Client: What is the target, and how does the starting design sit on it?

Consultant: The target is a Sphingomonadaceae protein containing a lambda phage tail tube N-terminal domain, and the design is an 89-residue minibinder. Every structure here is a computed model of the two together, and every binding outcome is a prediction, not a measurement.

Client: These are the sequences I have.

Target: MAGNSQAMTGLGIVIAMKATANATTYTDIGEPTDITPPQSMDDEIEVTHYNSPNGTKEFIGGLTDPGECTFTINYIPDGATERLILGAKALRKPRGFKLTWPNGVTWTFDLLIRGFQPTAPLNDRLTAEVTGRVSGSVVITPAPSGGA

Starting design: ESEEERRRRLRSFYNPEERENIDLLREILEHWRELNEDGPISEKDRREFRRDLRPWVRFLRRLIRKYERKGRYEVAEYPRELLEELLRN

Structure prediction before any mutation:
């Protein structure tokens, strides 16, 4: 579109996770401040063989690797979000996550939480960085039509 | 009253957040039991689990205290069982 940009800010992004394996709803992650969403990168599969031309390696495209997803929260010690994240980490199994963009688009994926790193500066807010490995595909669902 | 009916009745005393946390903790403890059955868990893994689960120790202690202060000893029994299992590793 010509004219004004359709760019948006990260304000209003919601990240949520299923609290249990059988949960039918997502529980919001409290006070996220920075989110690095899953990536889209394909693996390479080497198929080099004894008759490869000029002794050169040959490749085909492999499975899509959605990589990692990381996010930072304002850290509230002994809070509900801490329990949720550390519980999911302790399971050592992927848990369902949903990322909702400000325009209503959603990304759903399974995330293996691998790290939880609080930071406590003397003269600033408490934060924690959460690091996870995406397992399986990322499903992108369009925003509901006809909303306002 | 069967044990199943009793547990269902006692669970109804918890608010939704408490139920969600209890369900998550049950899942964690079931996973731990499965790991212990599969073979020795490294000391590094045990320390990491204990560290990560300290918020649950605090949550369970608050939950027990809440319901015991209300005179609801039966409601506090299950959280106490969970706490004992958690502290055993």
């Amino acid at each position: 579109m010509a004219g004004n940009s359709q760019a948006m800010t990260g304000l209003g992004i919601v990240i949520a996770m299923k609290a249990t394996a059988n949960a039918t709803t997502y529980t919001d992650i409290g006070e996220p401040t920075d989110i690095t969403p899953p990536q889209s990168m394909d693996d390479e599969i080497e198929v080099t063989h004894y008759n490869s031309p000029n002794g050169t390696k040959e490749f085909i495209g492999g499975l899509t690797d959605p990589g990692e997803c990381t996010f930072t929260i304002n850290y509230i010690p002994d809070g509900a979000t801490e329990r949720l994240i550390l519980g999911a980490k302790a399971l050592r199994k992927p848990r369902g996550f949903k990322l909702t963009w400000p325009n209503g688009v959603t990304w759903t994926f399974d995330l293996l939480i691998r790290g939880f790193q609080p930071t406590a500066p003397l003269n600033d807010r408490l934060t924690a960085e959460v690091t996870g490995r995406v397992s399986g595909s990322v499903v992108i669902t369009p925003a509901p039509s006809g909303g306002a | 009253e069967s044990e199943e009916e009793r547990r269902r009745r006692l669970r109804s005393f918890y608010n939704p957040e408490e139920r969600e946390n209890i369900d998550l903790l049950r899942e964690i403890l079931e996973h731990w039991r499965e790991l212990n059955e599969d073979g020795p868990i490294s000391e590094k893994d045990r320390r990491e689990f204990r560290r990560d689960l300290r918020p649950w120790v605090r949550f369970l202690r608050r939950l027990i205290r809440k319901y015991e202060r209300k005179g609801r000893y039966e409601v506090a029994e299950y959280p106490r069982e969970l706490l004992e299992e958690l502290l055993r590793n």

Consultant: The binder lays its second and third helices against a target helix running roughly from A80 to L91, and the neighboring loops. From helix 2, L24 and I28 cover the target's L84, G87 and L91, while E17 and N21 meet R83, and E20 and E27 reach the loop around A21. From helix 3, W56 and F59 lie against the target's R83, and charged side chains pair with D78, K89 and R92. Each mutant is compared with the template, meaning the best design so far.

Client: What happens with L35R and E48T together?

Consultant: This mutant is predicted to bind more tightly and becomes the template. On binder helix 3, E48 forms salt bridges with the target's K89 and R92, which the shorter, neutral T48 only grazes. On helix 2, L35 has no lasting contact, and R35 brings a positive charge near the target's R92. The binder's H31 also loses its contact with K93. These changes don't explain the gain, and this pair alone can't show which edit is responsible.

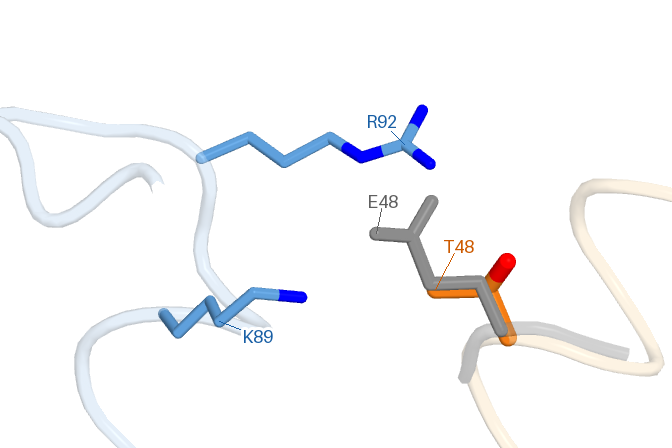
The binder's E48T edit near the target's K89 and R92, with the old side chain gray, the new one orange and target residues blue. Here and below, any dashes link polar atoms that lie close in one sampled model; the text goes by what most predictions agree on, which may be fewer bonds.

Client: How does N21Y fare on helix 2?

Consultant: It is predicted to bind more weakly, so N21 stays. Asparagine hydrogen-bonds to the target's R83, whereas tyrosine bonds to the backbone of A80 and rests against A80 and L84. The binder's L53 and W56 gain contacts, but E17 loses its salt bridge to R83, and E20 stops nestling against T27. The bulky ring may disturb the polar arrangement around R83.

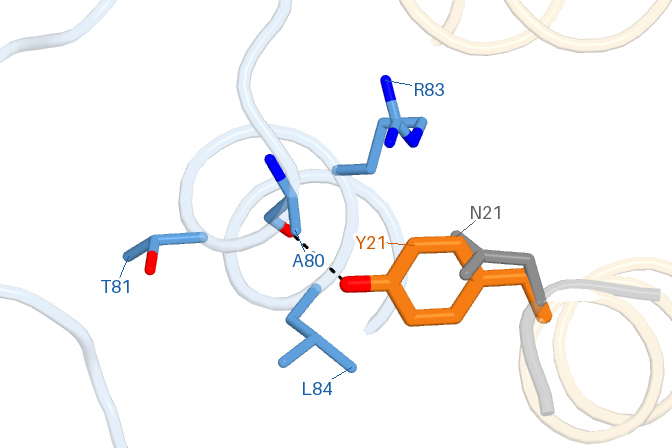
N21Y with the target's A80, T81, R83 and L84.

Client: What about R35W?

Consultant: Predicted binding is about the same, and the template keeps R35. Tryptophan replaces the like-charge encounter with a ring lying against the target's R92. Aromatic rings often suit arginine, but this one brings no evident benefit.

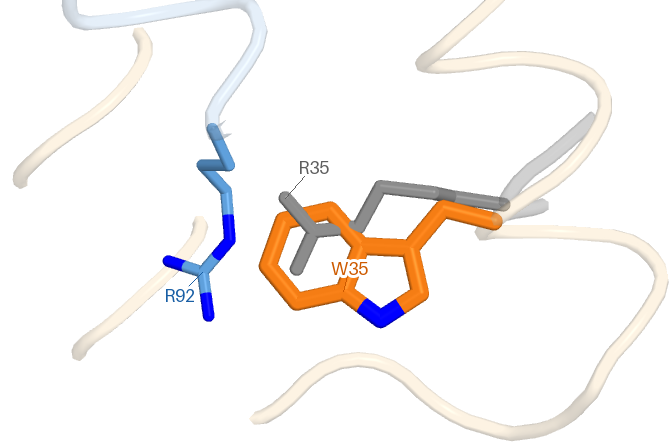
R35W beside the target's R92.

Client: And N21S?

Consultant: The prediction is tighter binding, so S21 joins the template. Serine keeps the hydrogen bond to the target's R83, and the binder's E17 now also rests against A80. Taken with the tyrosine result, this suggests that a small polar side chain fits best, holding R83 while leaving its neighbors room.

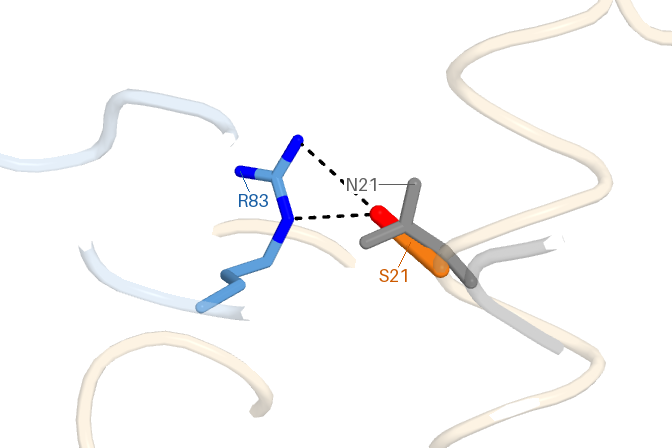
N21S beside the target's R83.

Client: What does R35L do, restoring the original leucine?

Consultant: It leaves predicted binding essentially unchanged, and R35 stays. Leucine removes the positive charge near the target's R92 and makes no regular contact. Since undoing L35R costs nothing evident, E48T is the likelier source of the first mutant's gain.

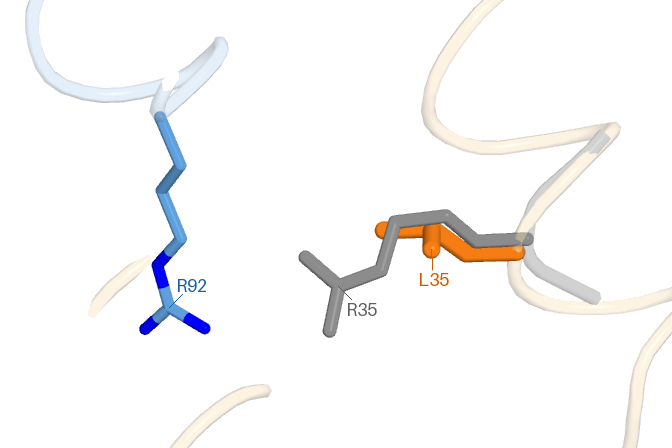
R35L with the target's R92.

Client: How about E27D, in helix 2?

Consultant: That mutant is predicted to bind far more weakly and is set aside. The binder's E27 hydrogen-bonds to the backbone of the target's A21, lies against A21 and L91, and forms a salt bridge with R95. With aspartate, the model finds no reliable placement for the binder, so its contacts are uncertain. The charge is the same, but the side chain is one carbon shorter, which suggests that reach matters.

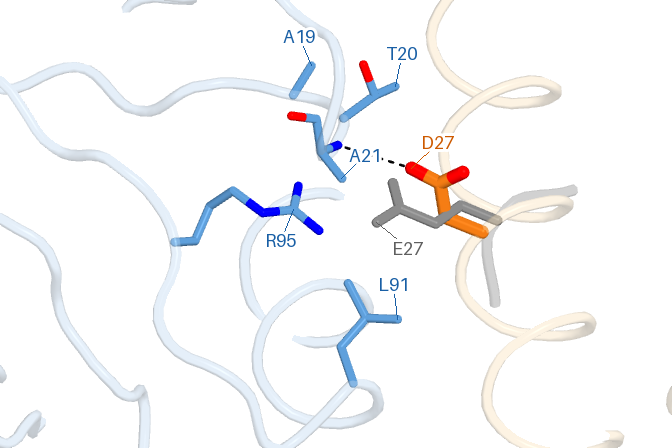
E27D with the target's A19, T20, A21, L91 and R95.

Client: What comes of W56F, on helix 3?

Consultant: Tighter binding is predicted, and F56 is carried forward. In the template, W56 leans on the target's R83, while phenylalanine touches both R83 and G87. The binder's L24 also reaches G87, and R58 gains a salt bridge with E82. Glycine has no side chain, so the smaller ring may let the binder settle closer to this flat patch of helix.

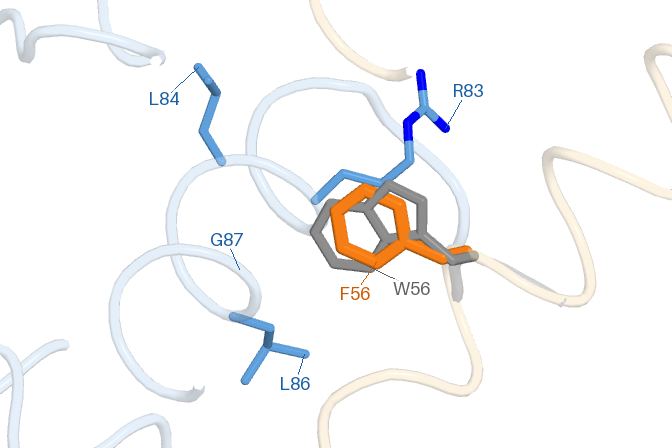
W56F with the target's R83, L84, L86 and G87.

Client: What if E27I is combined with L53F?

Consultant: The pair is predicted to bind much more weakly, and neither edit is kept. In the template, L53 on helix 3 touches the target's A90, and E27 links A21 with R95. The mutant has no trustworthy modeled position. Isoleucine cannot make glutamate's hydrogen bond or salt bridge, a plausible cause, but the larger F53 could also contribute.

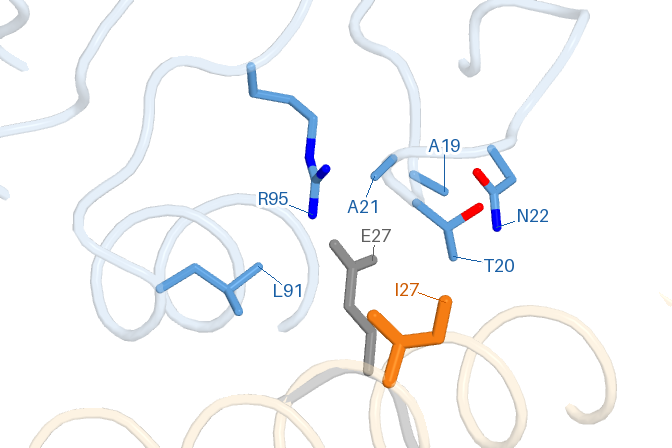
E27I, with the mutant laid onto the earlier design's pose, among the target's A19, T20, A21, N22, L91 and R95.

Client: And E27N by itself?

Consultant: Predicted binding is far weaker, so E27 remains. Asparagine is shorter and uncharged, and keeps none of glutamate's hold on the target's A21, L91 and R95. The binder shifts, with E20 losing its close fit against A19 and T27, and L24 leaving G87. E27 seems to help position the whole of helix 2.

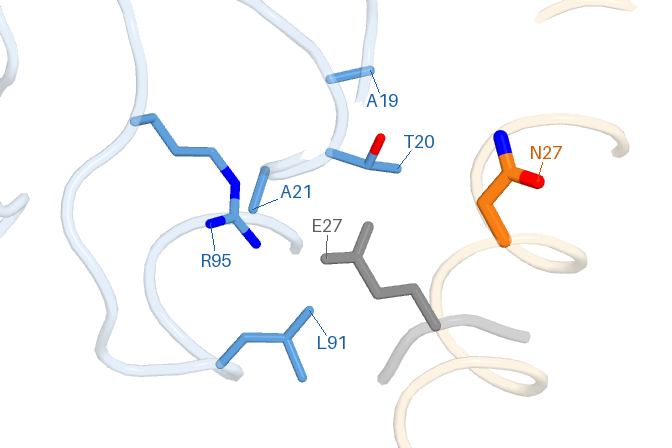
E27N among the target's A19, T20, A21, L91 and R95.

Client: How do E20Y and R51H do together?

Consultant: This mutant is predicted to bind far more weakly and is dropped. On helix 2, E20 rests against the target's A19 and T27 and hydrogen-bonds to T27. Tyrosine still touches A19 but bonds to T25 instead. Position 51 on helix 3 has no persistent contact with either side chain, and the binder's L53 loses A90. Losing T27 makes E20Y the likelier cause, though the edits aren't tested separately.

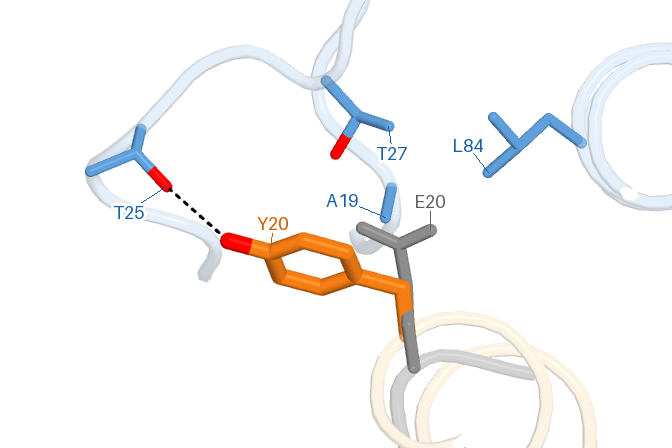
E20Y with the target's A19, T25, T27 and L84.

Client: What about I28V with N89Q?

Consultant: They make little difference to predicted binding, and the template stands. Valine on helix 2 covers the target's G87 and L91 as isoleucine does, and the binder's loop position 89 has no stable contact either way. The binder's L53 leaves A90 and R58 loses E82, so those contacts appear dispensable.

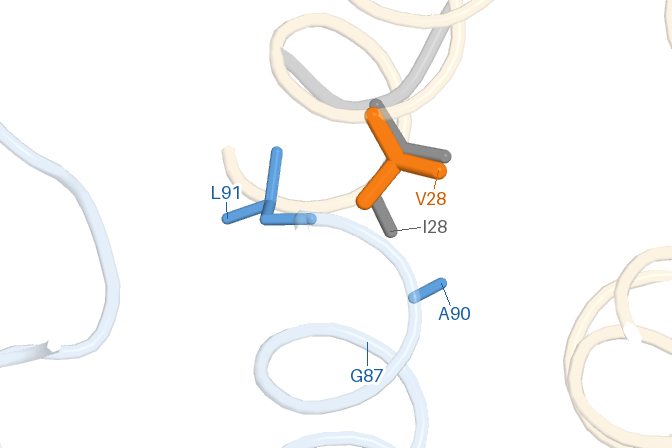
I28V with the target's G87, A90 and L91.

Client: What is the result for R35Q?

Consultant: It is predicted to bind about as tightly as the template, which keeps R35. Glutamine removes the like charge near the target's R92 and finds no regular partner. With arginine, tryptophan, leucine and glutamine all comparable, this position appears to matter little.

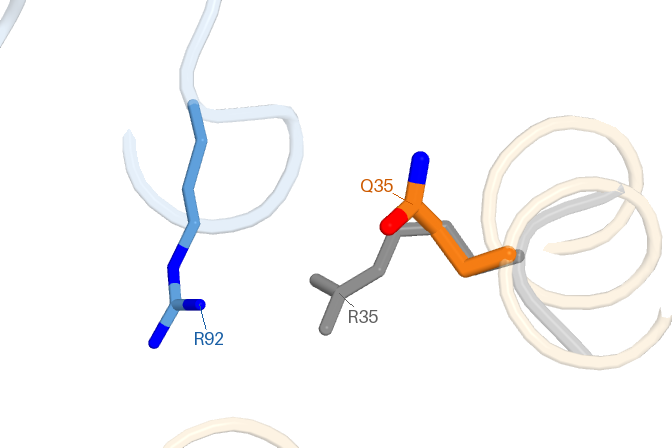
R35Q near the target's R92.

Client: And R58Y, on helix 3?

Consultant: Predicted binding hardly moves, so R58 stays. Arginine lies against the target's D78 and forms salt bridges with D78 and E82, while tyrosine only brushes D78. Those bridges may be worth little because water competes for exposed charges.

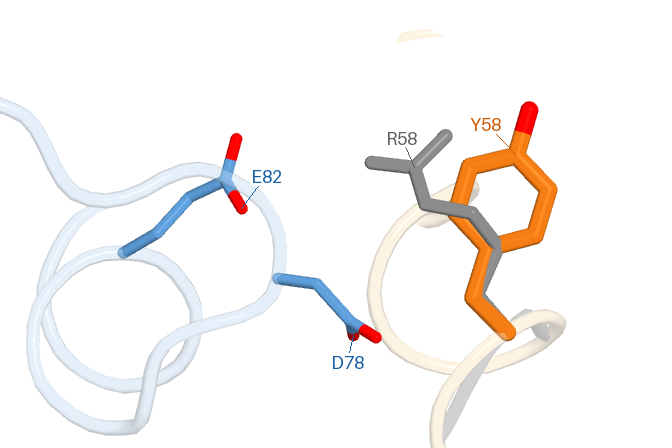
R58Y with the target's D78 and E82.

Client: How does E17V compare?

Consultant: It comes out about level in predicted binding and isn't adopted. On helix 2, E17 touches the target's A80 and forms a salt bridge with R83. Valine only skims both, and the binder's R58 loses E82. So the lost E17 bridge probably doesn't by itself explain the N21Y result.

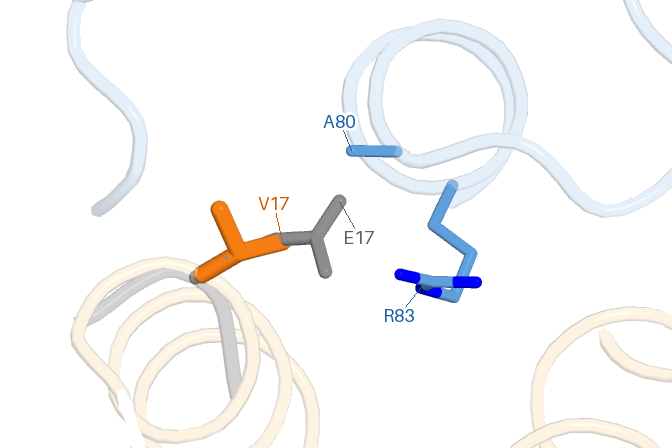
E17V with the target's A80 and R83.

Client: What does T48S change?

Consultant: Very little in predicted binding, and T48 is retained. Threonine makes glancing contact with the target's K89 and R92, and serine with R92 alone. Either small, neutral side chain seems to serve.

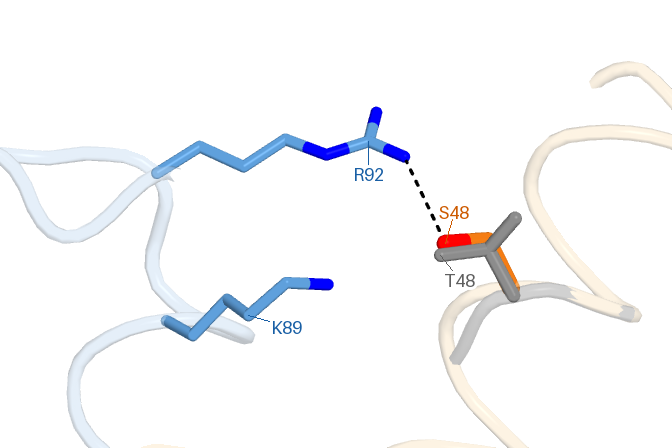
T48S near the target's K89 and R92.

Client: What about E17D?

Consultant: Binding is predicted to stay much the same, and the template keeps E17. Aspartate preserves the charge but has no lasting contact with the target's A80 or R83. As with valine, giving up the salt bridge has no clear cost.

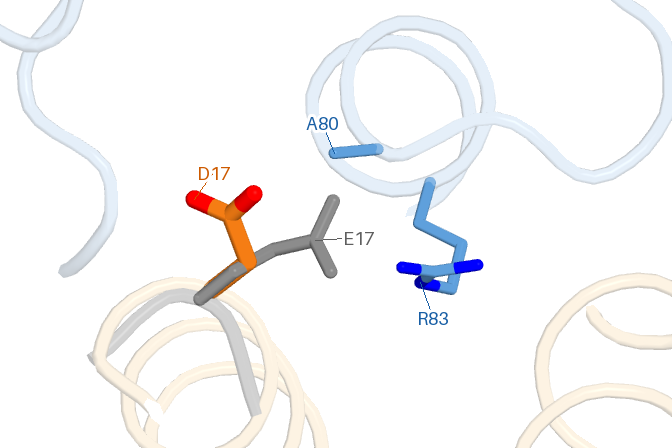
E17D near the target's A80 and R83.

Client: And E27L?

Consultant: The mutant is predicted to bind far more weakly, so E27 stays. Leucine touches the target's T20 in place of glutamate's contacts with A21, L91 and R95. The binder's L53 also loses A90, and R58 loses E82. Together with the other replacements, this suggests the site needs both glutamate's length and its carboxylate.

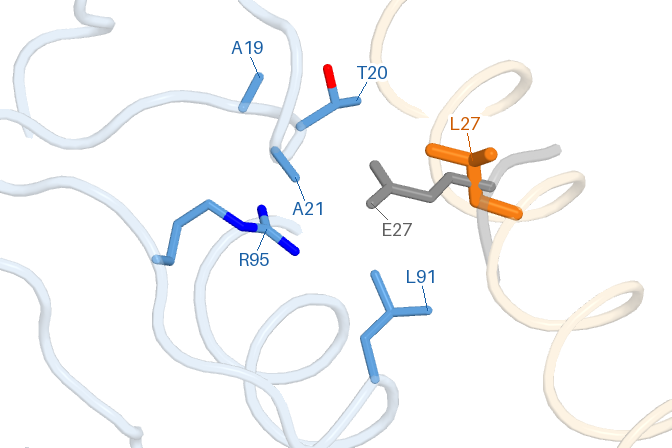
E27L with the target's A19, T20, A21, L91 and R95.

Client: Which design is best overall?

Consultant: The template carrying N21S, L35R, E48T and W56F. It is predicted to bind far more tightly than the starting design, and its interface is modeled with confidence.

Final design: ESEEERRRRLRSFYNPEERESIDLLREILEHWRERNEDGPISEKDRRTFRRDLRPFVRFLRRLIRKYERKGRYEVAEYPRELLEELLRN

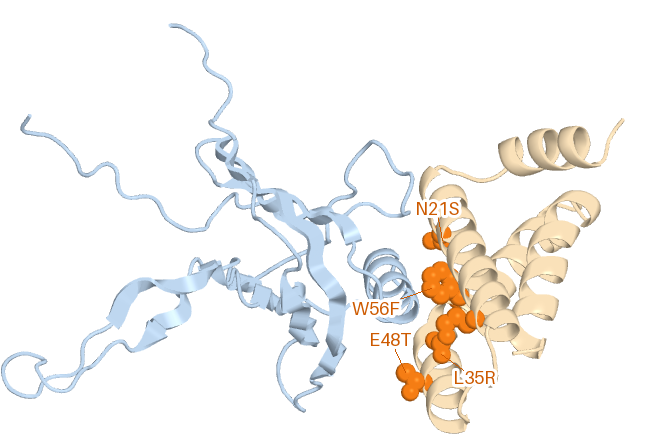
The whole final complex, with the target pale blue, the binder pale orange and the side chains that differ from the start as orange spheres.

Client: So what does this target want from a binder?

Consultant: Above all, the predictions favor glutamate at binder position 27, spanning the target's A21 backbone and R95. They favor a small polar residue at 21 to hydrogen-bond with R83, and phenylalanine over tryptophan at 56, against R83 and G87. A small neutral residue at 48 looks preferable to glutamate. E20 is probably worth keeping beside the target's T27, though that evidence comes from a paired edit.

Nonpolar side chains at binder positions 24 and 28 cover the target's L84, G87 and L91, with isoleucine or valine serving at 28. H31, P55 and F59 add contacts, and D45, D52 and R62 pair with the target's R92, K89 and D78, but their importance is untested. Positions 17, 35 and 58 tolerate the replacements tried, so a salt bridge isn't automatically valuable. The predictions argue against shortening or neutralizing E27, and against a bulky ring at 21 or, less certainly, at 20.